Q: The target is aspartate 1-decarboxylase: MQRFMMKSKIHRAIVTDANLNYQGSITIDKNLMELADILPNEKVQVLNINNGARFDTYAIEGERGSGTICINGAAARLCQVGDIIIIISYAIMDDEEAKNYKPKVIFVDENNKPVNM

The starting antibody Fv, numbered sequentially along each chain, is: VH: EVQLLESGGGLVQPGGSLRLSCAASGFTFSSFAMSWVRQAPGKGLEWVSSISRSGRYSYYADSVKGRFTISRDNSKNTLYLQMNSLRAEDTAVYYCAREDSALLTEIQALDVWGQGTTVTVSS VL: QAVLTQPASLSASPGASASLTCTLRSGFDVGDFSIYWYQQKPGSPPQYLLRYLSDSKKQQGSGVPSRFSGSKDASANAGILLISGLQSEDEADYYCMINYFTAQVFGGGTKLTVL

A: All structures and binding changes here are computational predictions, unconfirmed by measurement.

Q: Does VH p.Tyr59Ile tend to improve or spoil binding?

A: It is predicted to spoil it badly. In CDR-H2, Tyr59 hydrogen-bonds to target Asp109 and rests against Val115. The isoleucine mutant cannot be placed reliably, so its contacts offer no explanation.

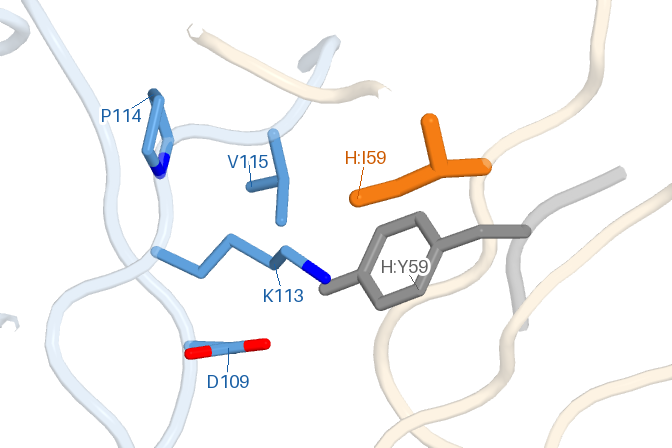
VH p.Tyr59Ile, with the old side chain gray, the new one orange, and target Asp109, Lys113, Pro114 and Val115 blue. Dashes in these pictures mark polar contacts in a single prediction; the description keeps to bonds found in a majority of the models.

Q: Would VL p.Leu53Tyr make binding worse or better?

A: Better, by prediction, and this mutant becomes the parent. Both residues lie against target Glu63 from CDR-L2. The broader ring may cover it more fully, though no new contact accounts for the gain.

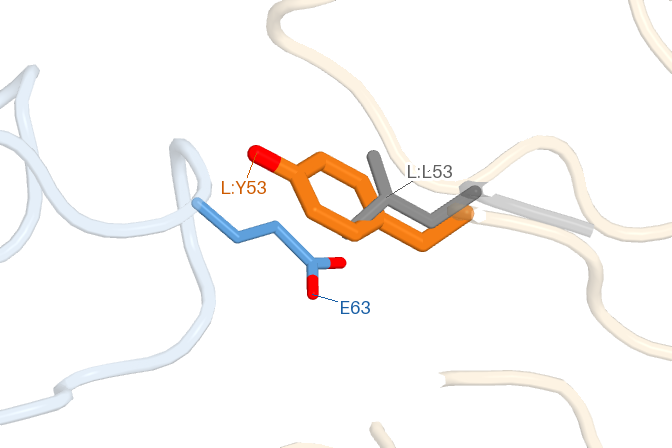
VL p.Leu53Tyr beside target Glu63.

Q: Does the VH p.Ser54Ala mutant bind more tightly than the parent?

A: No, predicted binding is weaker. Ser54 in CDR-H2 hydrogen-bonds to target Glu110, which alanine only grazes. Losing the hydroxyl probably outweighs a new hydrogen bond from VH Gln108 to target Lys113.

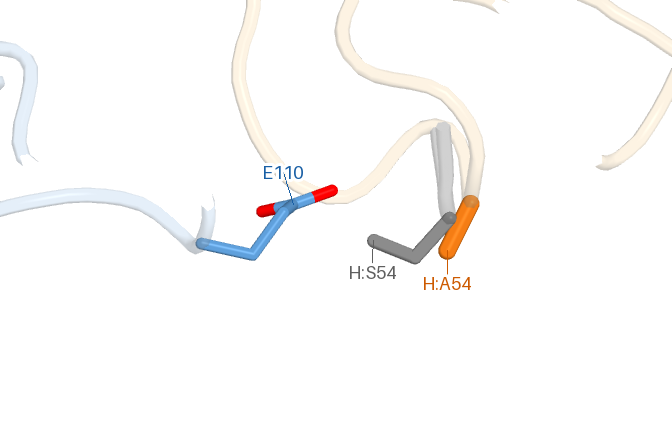
VH p.Ser54Ala beside target Glu110.

Q: Is VL p.Phe33Asp a gain-of-affinity swap?

A: No, computed affinity is about the same, so the parent stays. Phe33 in CDR-L1 leans on target Arg64, while aspartate hardly reaches it. Hydrogen bonds from VH Arg53 and Ser101 to target Asn111, and from VH Glu106 to target Thr68, also disappear. Why these losses cost so little is unclear.

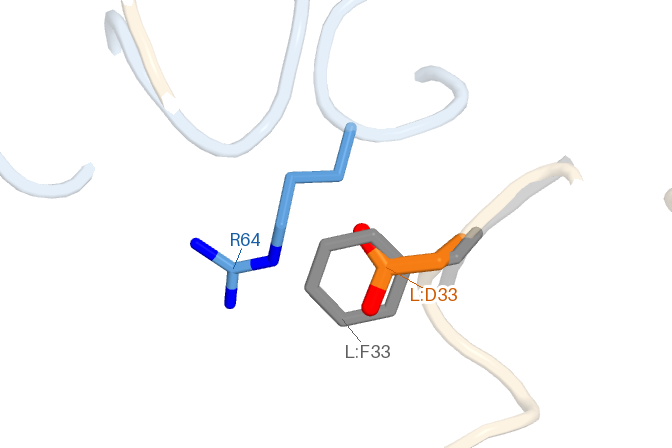
VL p.Phe33Asp beside target Arg64.

Q: Does VH p.Arg56His compromise binding relative to the parent?

A: No, it is predicted to match the parent, which is retained. Either residue at this CDR-H2 position only brushes target Glu110, so there seems little to lose.

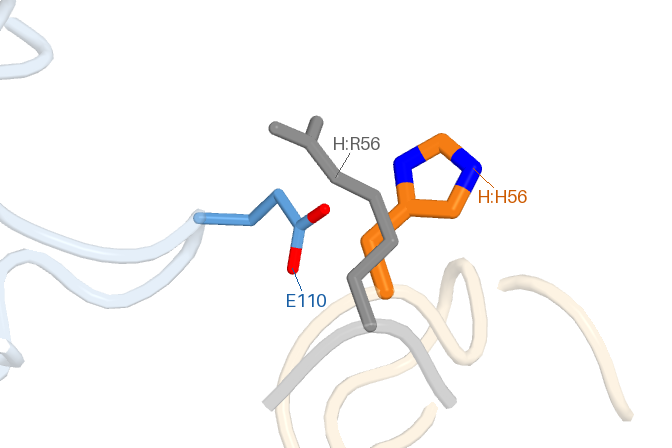
VH p.Arg56His beside target Glu110.

Q: How does VH p.Leu104Val affect recognition of the target?

A: Modelled recognition is essentially the same, and leucine stays. Leu104 in CDR-H3 sits against target Val81, whereas the shorter valine just skims Thr16. The Val81 contact apparently contributes little.

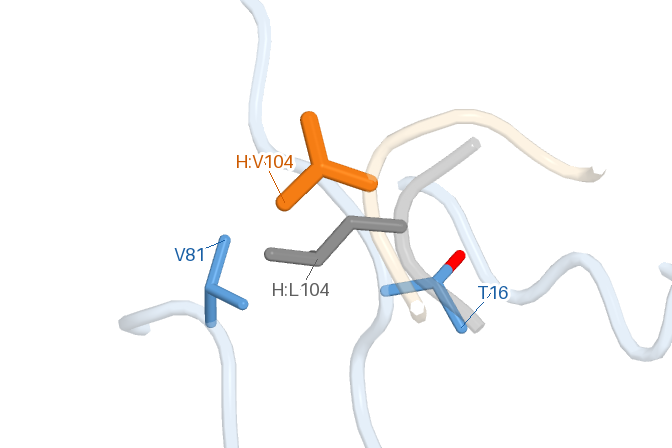
VH p.Leu104Val with target Thr16 and Val81.

Q: Does VH p.Glu106Pro tend to improve or spoil binding?

A: It is predicted to improve it, making this the new parent. Glu106 in CDR-H3 contacts target Ser66 and hydrogen-bonds to Thr68, but also sits near the negatively charged Glu63. Proline touches Ser66 and Thr68 only lightly. Relief of charge repulsion, perhaps with a stiffer loop, may outweigh the lost bond.

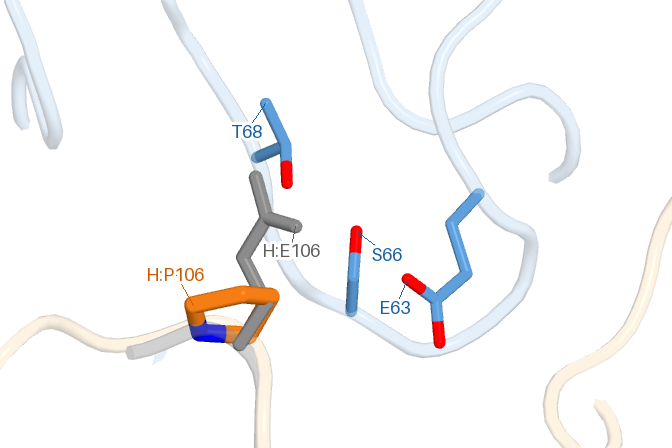
VH p.Glu106Pro with target Glu63, Ser66 and Thr68.

Q: Would VH p.Arg53Asn make binding worse or better?

A: Neither, by prediction, so arginine stays. Both residues lie against target Glu110 from CDR-H2. Asparagine adds a hydrogen bond to target Asn111, and the VH Ser54 backbone gains one to Glu110, but VH Tyr57 loses its packing there. These changes may cancel.

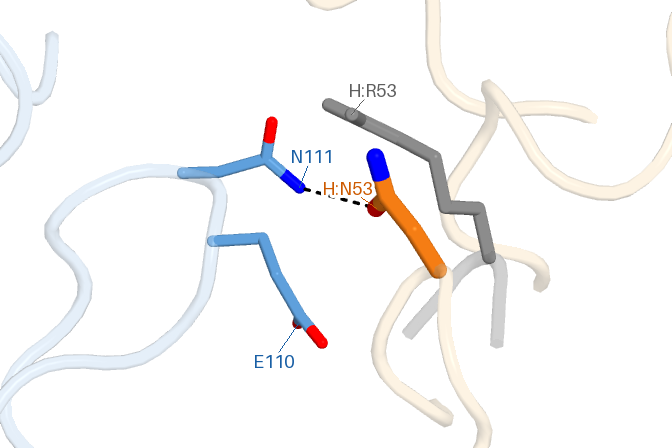
VH p.Arg53Asn with target Glu110 and Asn111.

Q: Does the VH p.Tyr57Asp mutant bind more tightly than the parent?

A: No, computed binding is weaker. Tyr57 in CDR-H2 spans target Asp109, Glu110 and Val115. Aspartate still meets Asp109 and Val115 but brings a like charge near Glu110. Trading a ring for an acid probably suits this acidic loop poorly, despite a new hydrogen bond from VH Arg56 to the backbone of target Val108.

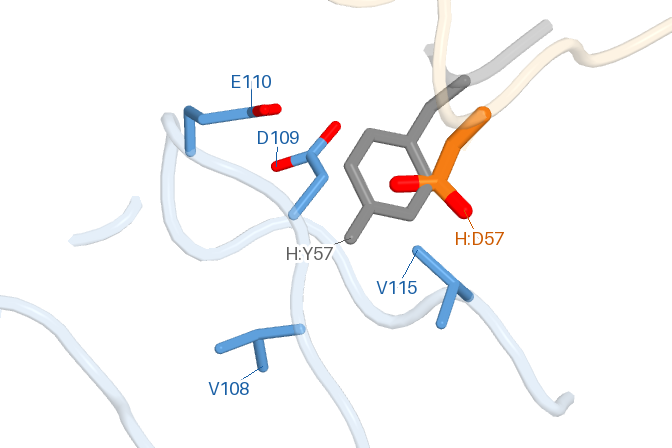
VH p.Tyr57Asp with target Val108, Asp109, Glu110 and Val115.

Q: Is VL p.Asp32Asn a gain-of-affinity swap?

A: No, it reduces predicted affinity. Asp32 in CDR-L1 forms salt bridges with target Lys30 and Arg64, plus a backbone-to-backbone hydrogen bond with Arg64. Asparagine merely rests against Arg64, and losing all those polar links together is the likely cost.

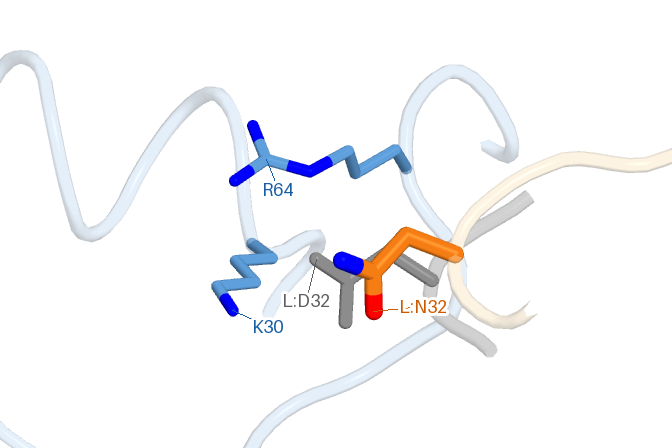
VL p.Asp32Asn with target Lys30 and Arg64.

Q: Does VH p.Thr105Ser compromise binding?

A: No, it is expected to match the parent, which stays. Thr105 in CDR-H3 only grazes target Ser66, and serine makes no lasting contact, so the methyl group appears dispensable.

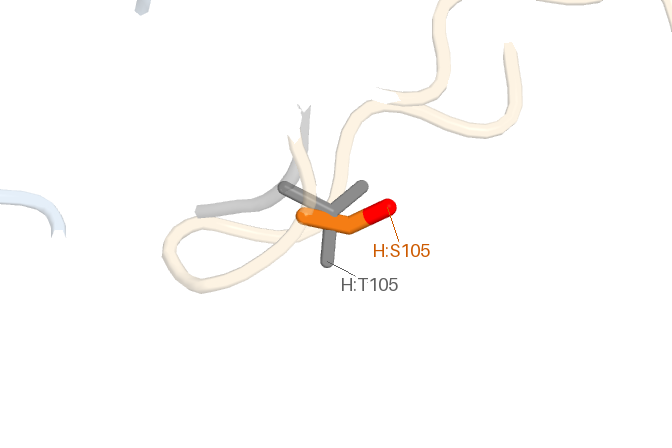
VH p.Thr105Ser, with no target residue near enough to draw.

Q: What does VL p.Phe101Asn do to recognition?

A: Predicted recognition suffers. Phe101 in CDR-L3 nestles against Asn31 and Leu35 on a target helix, and against Met117. Asparagine keeps only a faint touch on Asn31, and VH Gln108 loses a hydrogen bond to the backbone of target Ser66. This largely nonpolar patch probably needs a large hydrophobic partner.

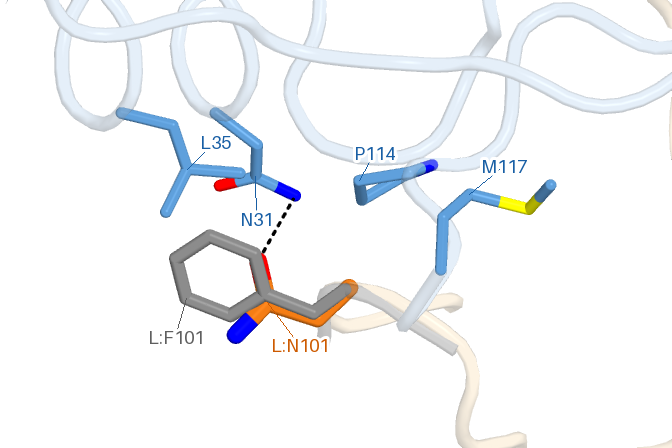
VL p.Phe101Asn with target Asn31, Leu35, Pro114 and Met117.

Q: Does VH p.Tyr59Lys tend to improve or spoil binding?

A: It is predicted to spoil it severely. Lysine replaces the hydrogen bond to target Asp109 with a salt bridge, but gives up the Val115 packing and approaches the positive Lys113. VL Phe101 also loses its contact with target Met117. Since isoleucine fares badly too, the site seems to favor tyrosine's combination of ring and hydroxyl.

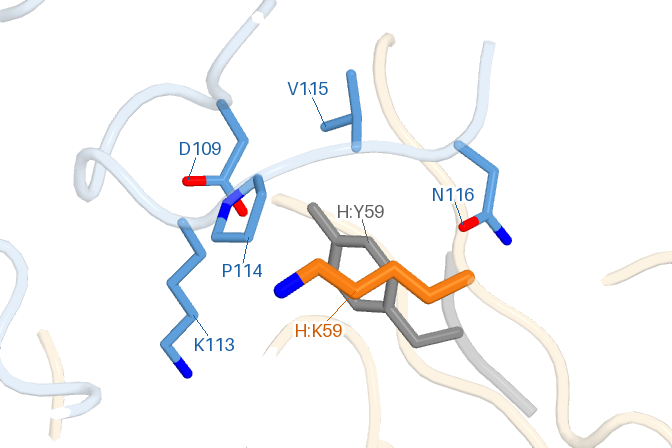
VH p.Tyr59Lys with target Asp109, Lys113 and Val115.

Q: Would VL p.Asp32Gln make binding worse or better?

A: Neither, as modelled, and aspartate stays. Glutamine loses the salt bridges to target Lys30 and Arg64, yet keeps the packing and backbone bond with Arg64 and hydrogen-bonds to it through its side chain. Set against asparagine, this suggests that polar bonding to Arg64 matters more than charge itself.

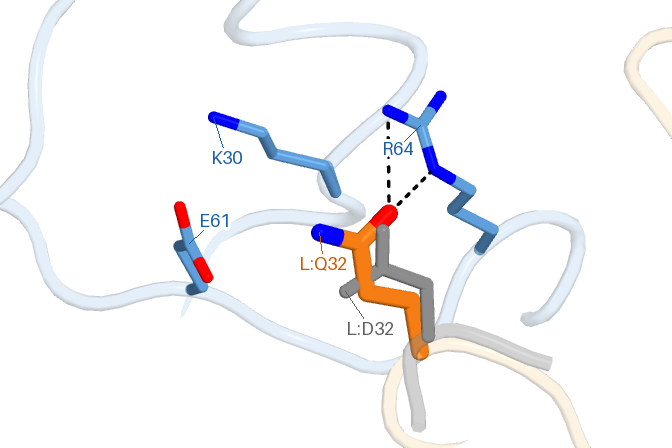
VL p.Asp32Gln with target Lys30, Glu61 and Arg64.

Q: Does the VH p.Tyr57Glu mutant bind more tightly than the parent?

A: No, it is predicted to bind more weakly. Glutamate retains contact with target Asp109 and Val115 but not Glu110, which gains a salt bridge from VH Arg56. Both acids fall short, suggesting that extra length cannot make a carboxylate substitute for the neutral ring.

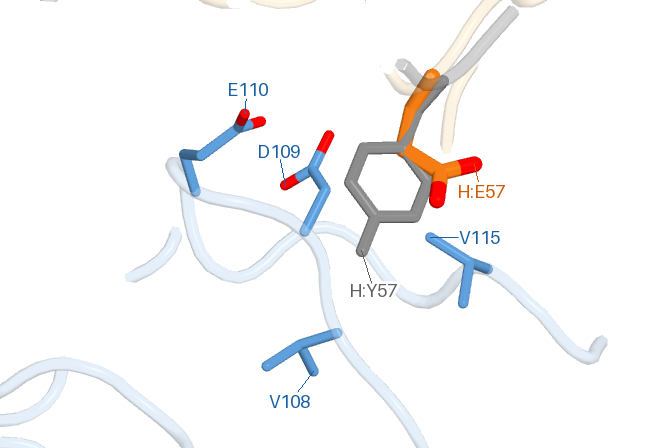
VH p.Tyr57Glu with target Val108, Asp109, Glu110 and Val115.

Q: Is VL p.Tyr53Leu a gain-of-affinity swap?

A: No, computed affinity falls, so tyrosine stays. Leucine still lies against target Glu63, leaving the difference unexplained by contacts, but the reversal agrees with the earlier preference for tyrosine.

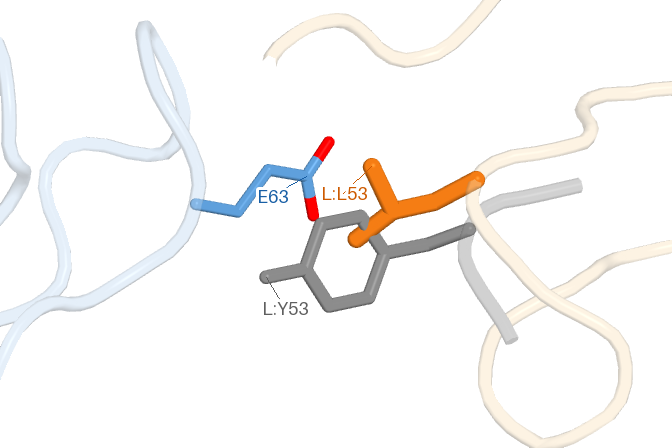
VL p.Tyr53Leu beside target Glu63.

Q: Does VL p.Thr102Asn compromise binding relative to the parent?

A: No, it is a large predicted improvement and is carried forward. Thr102 in CDR-L3 scarcely reaches target Lys113 and Pro114, whereas asparagine hydrogen-bonds to the Pro114 backbone. VH Tyr59 now meets target Lys113 and VL Phe101 meets target Pro114, although VH Gln108 loses its bond to the backbone of target Gly65. The longer amide side chain may anchor the target loop against its neighbors in the binder.

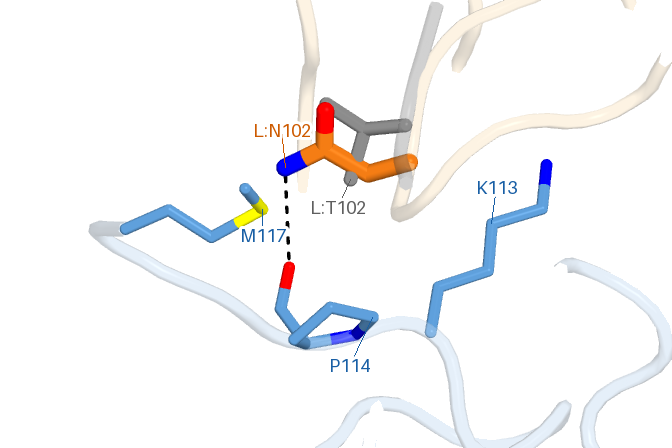
VL p.Thr102Asn with target Lys113, Pro114 and Met117.

Q: Which design comes out best overall?

A: The one carrying VL p.Leu53Tyr + VH p.Glu106Pro + VL p.Thr102Asn. It is predicted to bind far better than the starting Fv, with a confidently modelled interface.

Its sequence is: VH: EVQLLESGGGLVQPGGSLRLSCAASGFTFSSFAMSWVRQAPGKGLEWVSSISRSGRYSYYADSVKGRFTISRDNSKNTLYLQMNSLRAEDTAVYYCAREDSALLTPIQALDVWGQGTTVTVSS VL: QAVLTQPASLSASPGASASLTCTLRSGFDVGDFSIYWYQQKPGSPPQYLLRYYSDSKKQQGSGVPSRFSGSKDASANAGILLISGLQSEDEADYYCMINYFNAQVFGGGTKLTVL

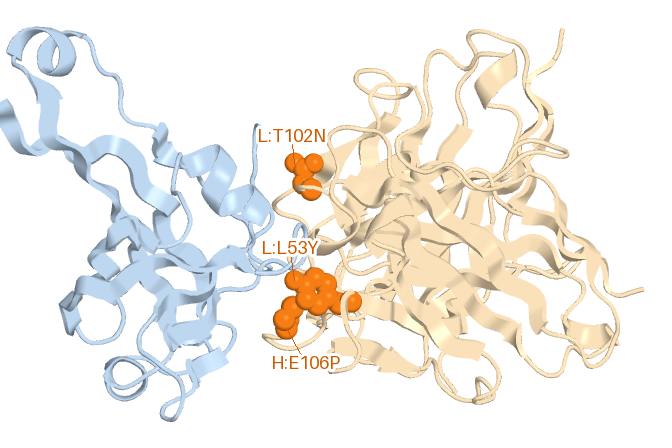
The whole final complex, with the target pale blue, the binder pale orange and side chains that differ from the start as orange spheres.

Q: What does this target want from a binder?

A: Along the target loop from Asp109 to Val115, the predictions favor tyrosine at VH 57 and especially VH 59, a hydroxyl at VH 54 for Glu110, and asparagine at VL 102 to reach the Pro114 backbone. They also favor a large hydrophobic residue at VL 101 against target Leu35 and Met117. Around target Glu63 and Arg64, they prefer tyrosine at VL 53, proline over glutamate at VH 106, and aspartate or glutamine at VL 32. Salt bridges from VH Glu99 to target Lys113 and from VL Arg51 to target Glu63 appear in both the starting and final models, but no swap tests them.

VH 53, 56, 104 and 105 and VL 33 each tolerate the one swap tried. The predictions argue against acids at VH 57, isoleucine or lysine at VH 59, alanine at VH 54, and asparagine at VL 32 or VL 101.